Designing a minibinder for a PepSY domain-containing protein

A surface made of a helix lying beside a strand poses a mixed chemical problem. It presents greasy side chains that favor burial, exposed backbone groups that need hydrogen-bond partners, and charges that are costly to strip of water. A binder has to accommodate them all at once. The site considered here is of this kind, and belongs to a PepSY domain-containing protein from Xanthomonadaceae.

Target sequence: MRRWILATSLALSACAAHADGLQNKWRLEISGNAESAGQIVVQVAPEKGEPIRATTQVAAGRAENAVARDIGTALQMVASNRYSVEVDDGEDVLVKKREGERDFAVTVIENTVQGVRVDIDAE

Starting binder, 65 residues: PPSEEEEEEAEEALRELAMRILKIAISIAKKLGMSEETIQAIAQIINNIYMELLKAVIEAAAANQ

Folding the sequences together gives this model.
């Protein structure tokens, strides 16, 4: 009975922070066309070590497949020594750790582009 | 004004140039014995320049409509 109270508190915090926190690969799903100019900042953070931020500048009117390509290119340029990055199916960006690297997290630090959503899924 | 195909071709050419410059810059940095942190900073700078040039290409195409 006492374990239920502690488990509930820890589970809520742990699930919010760590349930999908570190994986060996992530998929970014880009949806929607850019209704405004702006930027999208994606962070790749290994379990240990410095996180890497990839900044993508997006022009108004940019189609979703072009936004995905731009995000993929930014990640390829700044993170390719530790991560394999490719654009999959036109609108997805697949990020996989290279051999010898630790599991990692991907987060969207900033998205000021109206009309564009970036959803992150562990695959 | 440039067609959609010509715009995509220009963007791809810019991307290929930027990736080539990146590879050369990283190769030189490694030969000079620069740290991983410095090499990462070089990559960030090149990406920033690429993104500004890409923005300019896109904006120039839009201005010529």
């Amino acid at each position: 009975m006492r374990r239920w109270i502690l488990a509930t508190s820890l589970a809520l915090s742990a699930c919010a922070a760590h349930a999908d926190g570190l994986q060996n690969k992530w998929r970014l799903e880009i949806s929607g066309n850019a209704e405004s100019a702006g930027q999208i900042v994606v962070q790749v953070a290994p379990e240990k070590g410095e996180p890497i931020r990839a900044t993508t500048q997006v022009a108004a009117g940019r189609a979703e497949n072009a936004v995905a390509r731009d995000i993929g290119t930014a990640l390829q340029m700044v993170a390719s020594n530790r991560y394999s990055v490719e654009v999959d199916d036109g609108e997805d960006v697949l990020v996989k750790k290279r051999e010898g690297e630790r599991d990692f997290a991907v987060t969207v630090i900033e998205n000021t582009v109206q009309g564009v959503r970036v959803d992150i899924d562990a695959e | 004004p440039p067609s959609e195909e010509e715009e995509e071709e220009a963007e791809e050419a810019l991307r290929e140039l930027a990736m080539r410059i990146l590879k050369i810059a990283i190769s030189i940095a490694k030969k000079l014995g620069m740290s991983e942190e410095t090499i990462q900073a070089i990559a960030q700078i090149i990406n920033n320049i690429y993104m500004e040039l890409l923005k300019a290409v896109i904006e120039a195409a839009a201005a010529n409509q």

All structures and changes in binding described here come from computation, not measurement.

The binder meets the target with two helices. Its first lies against the target helix bearing Thr73, Gln76 and Met77, while its second also follows the target strand from Ile52 to Val58. Each candidate is compared with the working design, the best sequence so far, and substitutions always refer to the binder.

The first candidate is M19A/A43V. Met19, on the first helix, rests against target Met77, while Ala43, on the second, only grazes Met77 and Val78. Once M19A/A43V is in the sequence, predicted affinity is far lower, and no reliable bound arrangement emerges. Alanine gives up nonpolar surface, and valine's branching near the backbone suits a helix poorly, so either could be responsible. The starting sequence remains the working design.

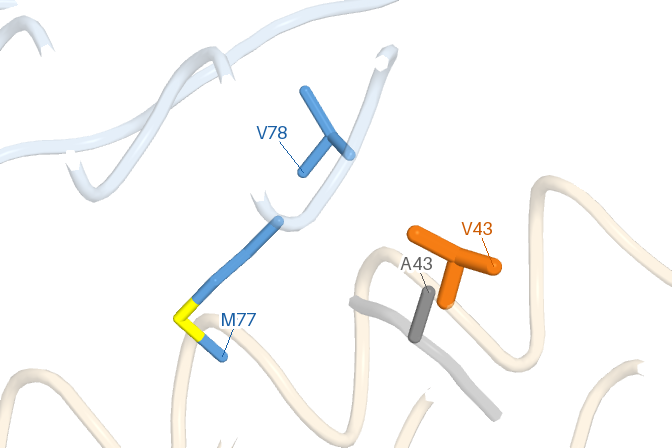
A43V beside target Met77 and Val78, with the old side chain gray, the new one orange and target residues blue. Only one of the repeated predictions is pictured each time, with dashes for its possible hydrogen bonds; the description keeps to bonds found in a majority of the models.

E11N/A18S alters the first helix, where Glu11 forms salt bridges with target Arg62 and Arg69, and Ala18 brushes target Met77. Here the pair sharply lowers predicted binding, leaves the binder's placement uncertain, and is discarded. Asparagine is shorter than glutamate and uncharged, so it cannot reproduce the salt bridges, while serine brings a hydroxyl to a greasy neighbor.

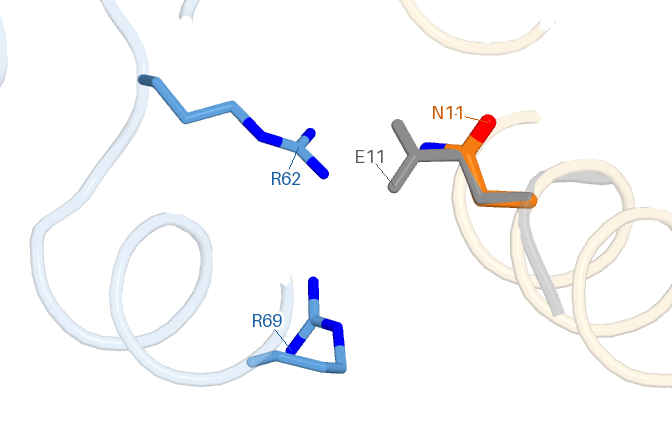
E11N, overlaid on the working design's pose, with target Arg62 and Arg69.

L22F/I58V changes Leu22, which leans on target Met77, and Ile58, which lies against target Arg62 late in the second helix. If these substitutions are made, binding is likely to be comparable. Phe22 keeps the Met77 contact, whereas Val58 only skims target Ala59 and Arg62. There appears to be room for an aromatic ring at 22, although a gain at one position could mask a loss at the other. The working design stays.

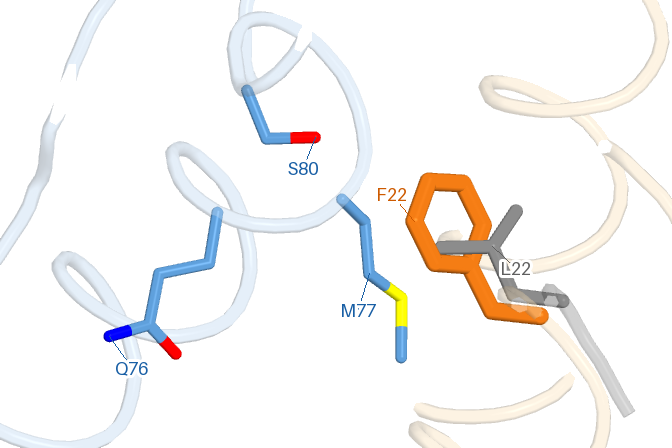
L22F near target Gln76, Met77 and Ser80.

In R15L/Q40R, both original residues make hydrogen bonds: Arg15 to target Thr73 and Gln76, and Gln40, which also touches target Ile52, to the backbone of Val78. With R15L/Q40R, the modelled complex seems much more loosely bound and has no dependable geometry. Leucine's side chain cannot hydrogen-bond, and arginine may be too long to stand in for Gln40. Neither is kept.

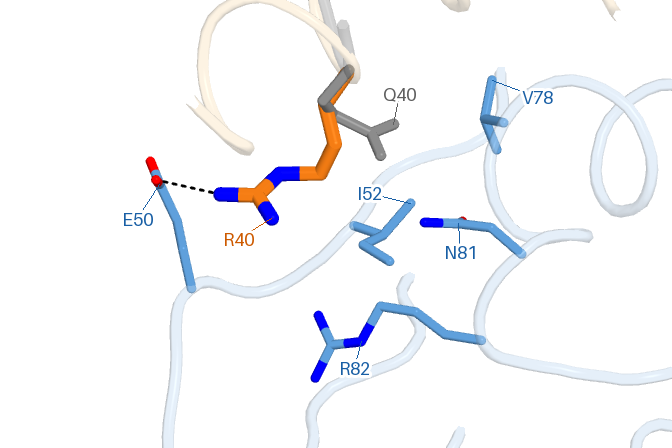
Q40R among target Glu50, Ile52, Val78 and Arg82.

E11M/L22S replaces the glutamate paired with the target's arginines and the leucine beside its Met77. Once both are in the sequence, expected affinity drops steeply. Met11 finds no lasting partner, although Ser22 still meets Met77. Binder Glu8 and Glu12 take over the salt bridges, but Arg15 loses its bond to target Gln76 and approaches the like-charged Arg69, and the second helix loses some packing. This suggests a shifted fit that the substitute salt bridges cannot redeem, and the candidate is dropped.

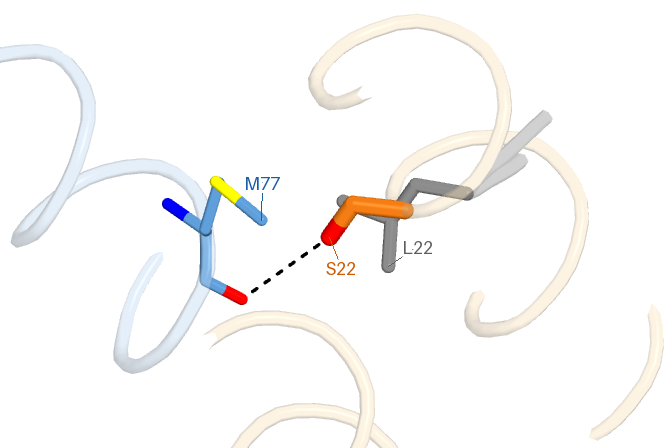
L22S beside target Met77.

R15K/M51R involves Arg15, bonded to target Thr73 and Gln76, and Met51, which lies over Thr56 and Gln57 of the target strand. Here the substitutions greatly reduce computed binding and are set aside. Lys15 touches Thr73 without the hydrogen bonds, and Arg51 contacts target Thr55 and Gln57. Binder Glu11 loses its bridge to Arg69, and binder Asn47 loses both its bond to the Thr55 backbone and its contact with Ala74. A long, charged residue at 51 may unseat the neighboring helical turn.

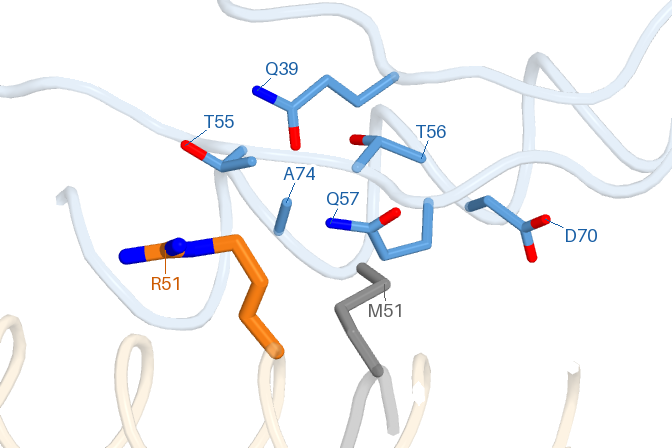
M51R near target Thr55, Thr56, Gln57 and Asp70.

L22A/E52H pairs a change at the leucine touching target Met77 with one at binder Glu52, which has no regular partner. If it is made, binding is likely to be poorer, so the working design stands. Ala22 hardly reaches Met77, and His52 stays out of contact. Binder Ala43 settles against target Val78, but Gln40 loses its bond to that residue's backbone. Reduced cover over Met77 is the simplest interpretation.

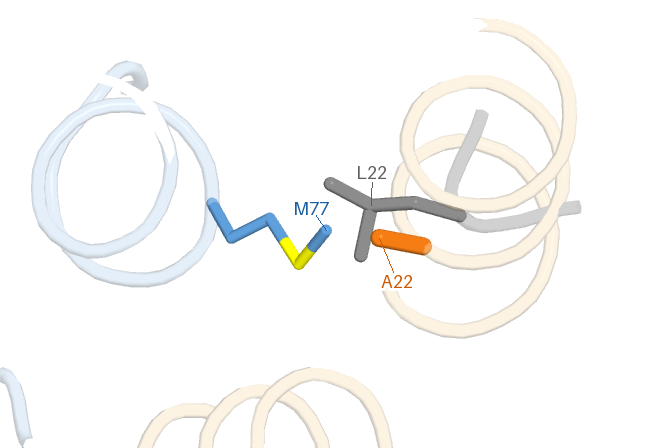
L22A next to target Met77.

A43M/Q44N changes neighbors on the second helix. Ala43 sits at the edge of target Met77 and Val78, while Gln44 touches Val78 and hydrogen-bonds to the backbone of Arg53. With A43M/Q44N, the modelled complex seems more tightly bound. Met43 reaches across target Met77, Val78, Ala79 and Asn81, while the shorter Asn44 retains only glancing contacts. A flexible, nonpolar chain covering the end of the target helix plausibly outweighs the lost hydrogen bond, though its effect is not isolated. This becomes the working design.

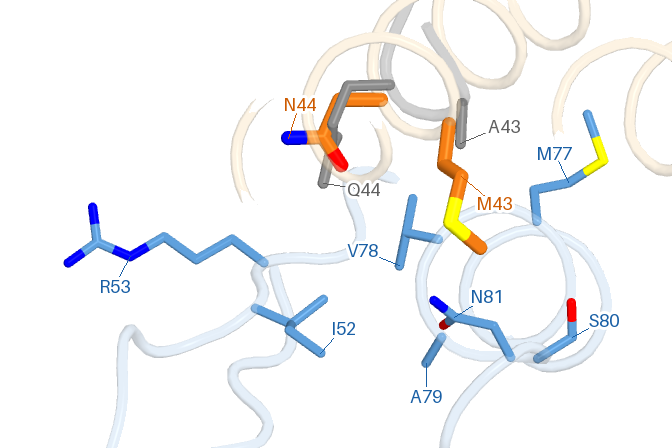
A43M and Q44N with target Arg53, Met77, Val78, Ala79 and Asn81.

Next comes E11K/M51P. Glu11 now pairs with target Arg62 alone, and Met51 contacts target Thr56, Gln57 and Ala74. Once these substitutions are in, predicted affinity is much lower, with no credible placement of the binder. Lysine would face a positive arginine, and proline removes a backbone hydrogen-bond donor from within a helix. Either could account for the result, and both are left behind.

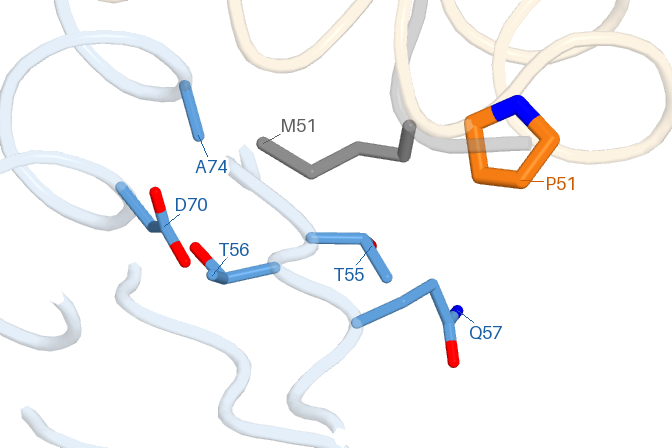
M51P, overlaid on the working design's pose, with target Thr56, Gln57 and Ala74.

M19L/N44L puts leucines in place of Met19, which lies against target Gln76 and Met77, and Asn44, which grazes Arg53 and Val78. Here predicted binding falls a long way, and the pair is rejected. Leu19 keeps both contacts and Leu44 rests on Val78, yet binder Asn47 again loses its hold on target Thr55 and Ala74. Arg15 also leaves target Gln76 and nears Arg69. The added local packing seems to come at the expense of the wider fit.

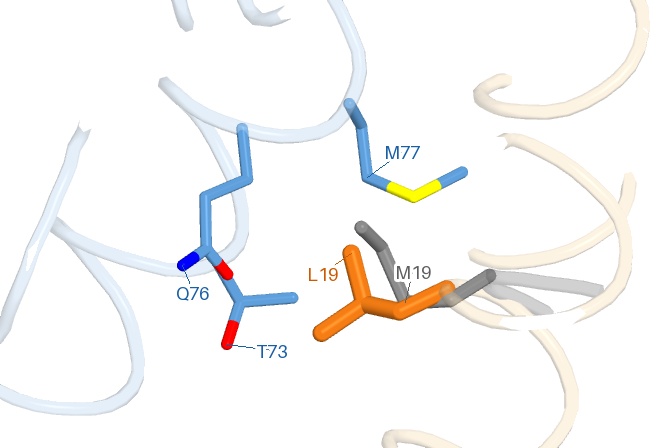
M19L with target Thr73, Gln76 and Met77.

Y50M/L54H concerns Tyr50, whose ring lies across target Thr73 and Met77, and Leu54, in faint contact with target Arg62 and Asp70. If this pair is introduced, binding is likely to be far poorer. No convincing complex is obtained, and the working design is retained. Methionine may be unable to replace the ring's broad, rigid surface, although histidine could share the blame.

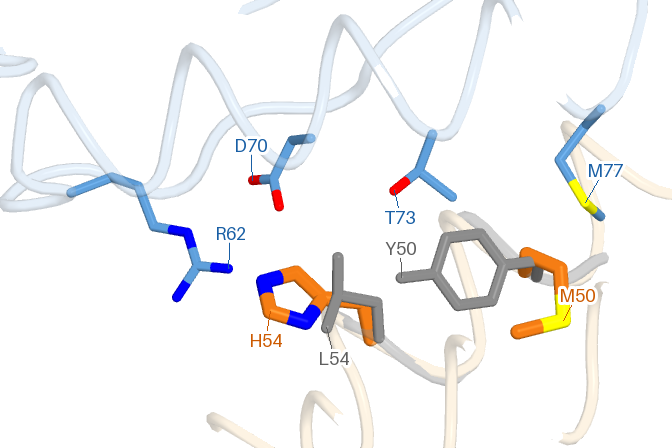
Y50M and L54H, overlaid on the working design's pose, with target Arg62, Asp70, Thr73 and Met77.

A18L/Q40E changes Ala18, just within reach of target Met77, and Gln40, which touches Ile52 and bonds to the Val78 backbone. With A18L/Q40E, predicted binding is far weaker and the docking is unresolved. Glutamate has glutamine's shape but cannot ordinarily donate a hydrogen bond to a backbone carbonyl. Leucine may also crowd the space beside Met77. Neither goes forward.

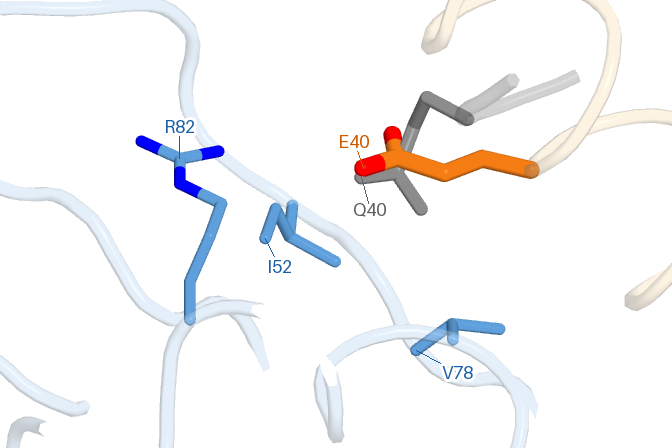
Q40E near target Ile52, Val78 and Arg82.

Q40Y/M43V replaces that same glutamine and the methionine spanning target Met77 to Asn81. Once both are in place, expected affinity is far lower, and the candidate is dropped. Tyr40 still touches target Ile52 but makes no bond to Val78. Val43 reaches only Val78, and binder Asn47 slips off target Ala74. The end of the target helix loses both a polar partner and nonpolar cover, which probably explains the decline.

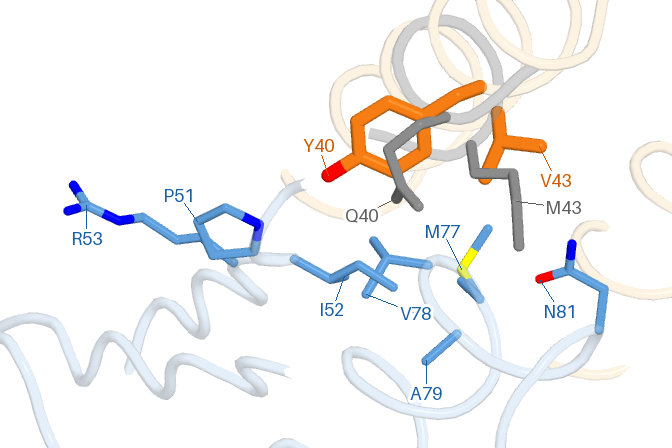
M43V and Q40Y with target Ile52, Met77, Val78, Ala79 and Asn81.

E11Q/I58L alters two residues that contact target Arg62, Glu11 through charge and Ile58 through packing. Here the substitutions lower computed binding and are not adopted. Gln11 offers a hydrogen bond in place of the salt bridge, and Leu58 loses contact. Binder Ala18 moves closer to target Met77, but Met43 leaves it, and the bonds from Arg15 and Asn47 to target Gln76 and Thr55 disappear. Even conservative changes around Arg62 appear able to disturb distant contacts.

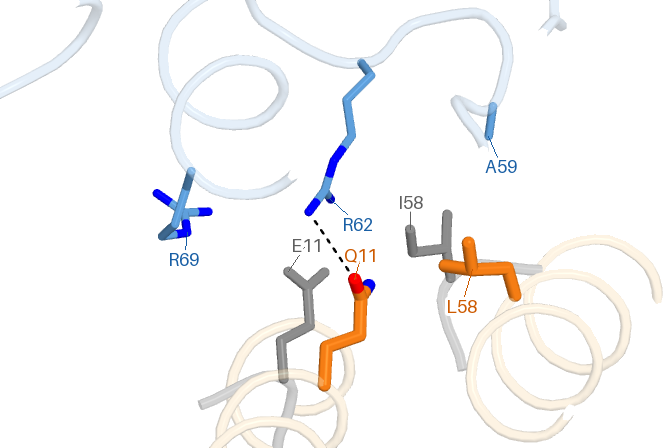
E11Q and I58L near target Ala59, Arg62 and Arg69.

R15H/Q40F places rings where Arg15 bonds to target Thr73 and Gln76 and where Gln40 bonds to the Val78 backbone. If it is made, binding is likely to be much poorer, and the binder cannot be positioned with any assurance. Histidine lacks arginine's reach, and phenylalanine has no side-chain donor. The working design is unchanged.

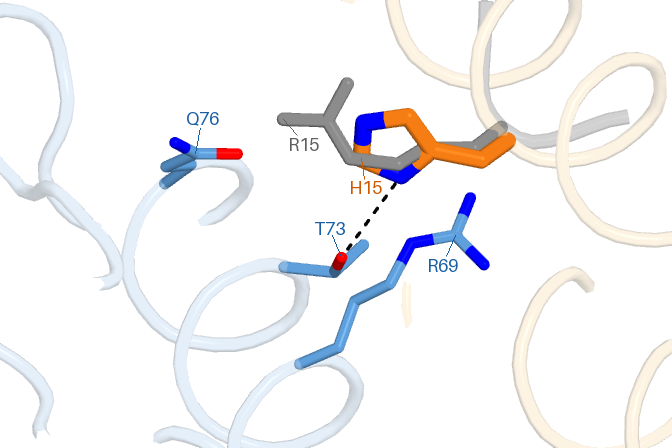
R15H near target Arg69, Thr73 and Gln76.

M51Q/L54K exchanges nonpolar residues for polar ones. Met51 lies against target Thr56, Gln57 and Ala74, while Leu54 scarcely meets Arg62 and Asp70. With M51Q/L54K, the modelled complex seems more tightly bound. Gln51 keeps the strand contacts, and both new residues hydrogen-bond to the backbone of target Gln57. Lys54 also lies along Asp70 and forms a salt bridge with it, and binder Ile58 gains contact with Ala59. Satisfying the strand edge and the acid probably pays for the change, which is carried forward. Arg15 loses its hydrogen bonds, so these are apparently dispensable here.

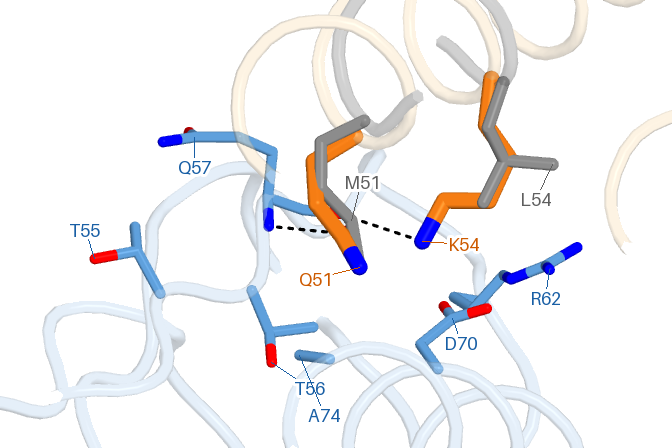
M51Q and L54K with target Thr56, Gln57, Arg62 and Asp70.

E6D/L22V shortens Glu6, which makes no persistent contact, and Leu22, which rests on target Met77. Once E6D/L22V is in the sequence, predicted affinity is lower. Asp6 stays away from the target and Val22 still meets Met77. Binder Gln51 gains a bond to the Thr55 backbone, but Lys54 and Ile58 lose packing against target Asp70 and Arg62. Both new residues favor helices less than the old ones, which may contribute, and neither is kept.

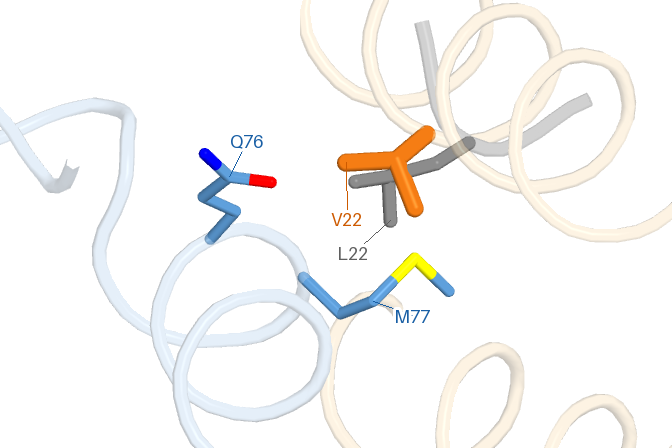
L22V beside target Gln76 and Met77.

S3T/I26V changes Ser3, in the opening loop, and Ile26, on the first helix, neither of which regularly touches the target. Here predicted binding holds about steady. Thr3 remains clear of the interface and Val26 just brushes target Asn81, as might be expected of modest changes at the periphery. The working design stays.

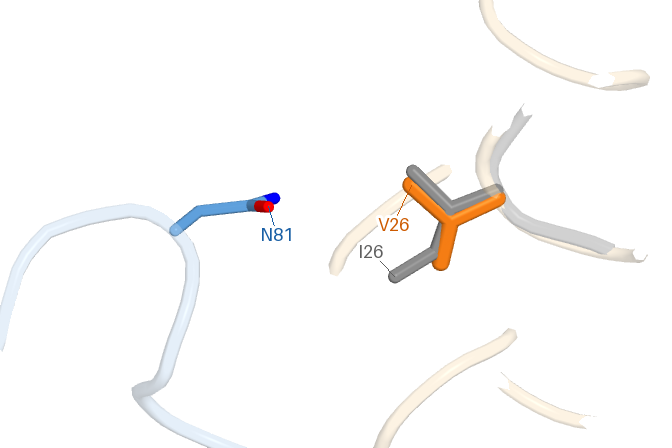
I26V near target Asn81.

I46L/V57I modifies the second helix, where Ile46 contacts target Met77 and Val57 has no stable target partner. If I46L/V57I is made, binding is likely to be better, and both substitutions are adopted. Leu46 touches Met77 more lightly and binder Ile57 makes no contact, while binder Lys55 now meets target Val58. These contacts do not readily explain the gain. Greater helix stability or improved internal packing is a possibility.

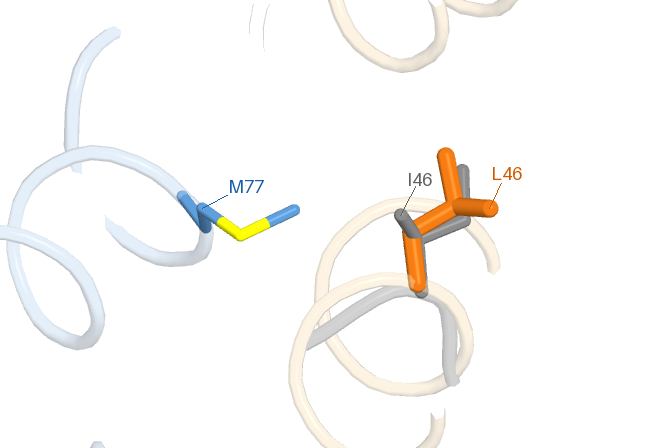
I46L beside target Met77.

The best design overall carries A43M/Q44N/I46L/M51Q/L54K/V57I. It is predicted to bind far better than the starting sequence, with a confidently modelled interface.

Final sequence: PPSEEEEEEAEEALRELAMRILKIAISIAKKLGMSEETIQAIMNILNNIYQELKKAIIEAAAANQ

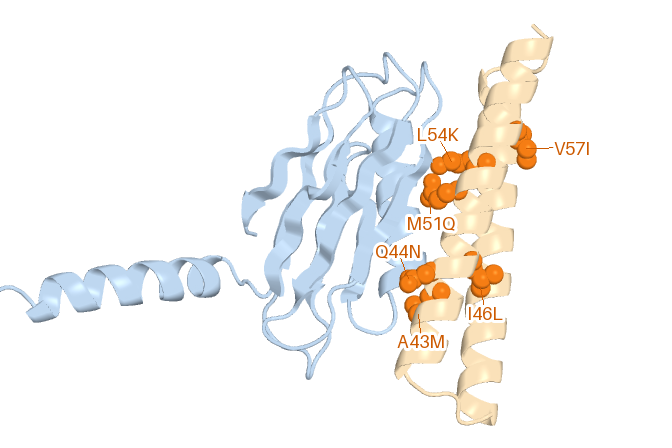
The final complex, with the target pale blue, the binder pale orange and side chains that differ from the start as orange spheres.

Since every candidate changes two residues, preferences at single positions remain inferences. The predictions favor a nonpolar cradle around target Met77, built from a small residue at binder position 18, leucine or perhaps phenylalanine at 22, a long methionine at 43 and tyrosine at 50, with Met19 alongside. They favor polar side chains that meet exposed target backbone: Gln40 at Val78, Asn47 at Thr55, and Gln51 and Lys54 at Gln57. They also favor matched charges, with binder Glu11 facing target Arg62 and Lys54 facing Asp70, while binder Arg15 rests on Thr73 and Ile58 on Ala59 and Arg62.

The predictions argue against shrinking positions 22 or 43, removing the acid at 11, replacing Arg15 or Gln40, and putting proline or arginine at 51. They also discourage local gains that displace Asn47, whose contacts with the target strand and helix are lost in several of the weaker modelled complexes.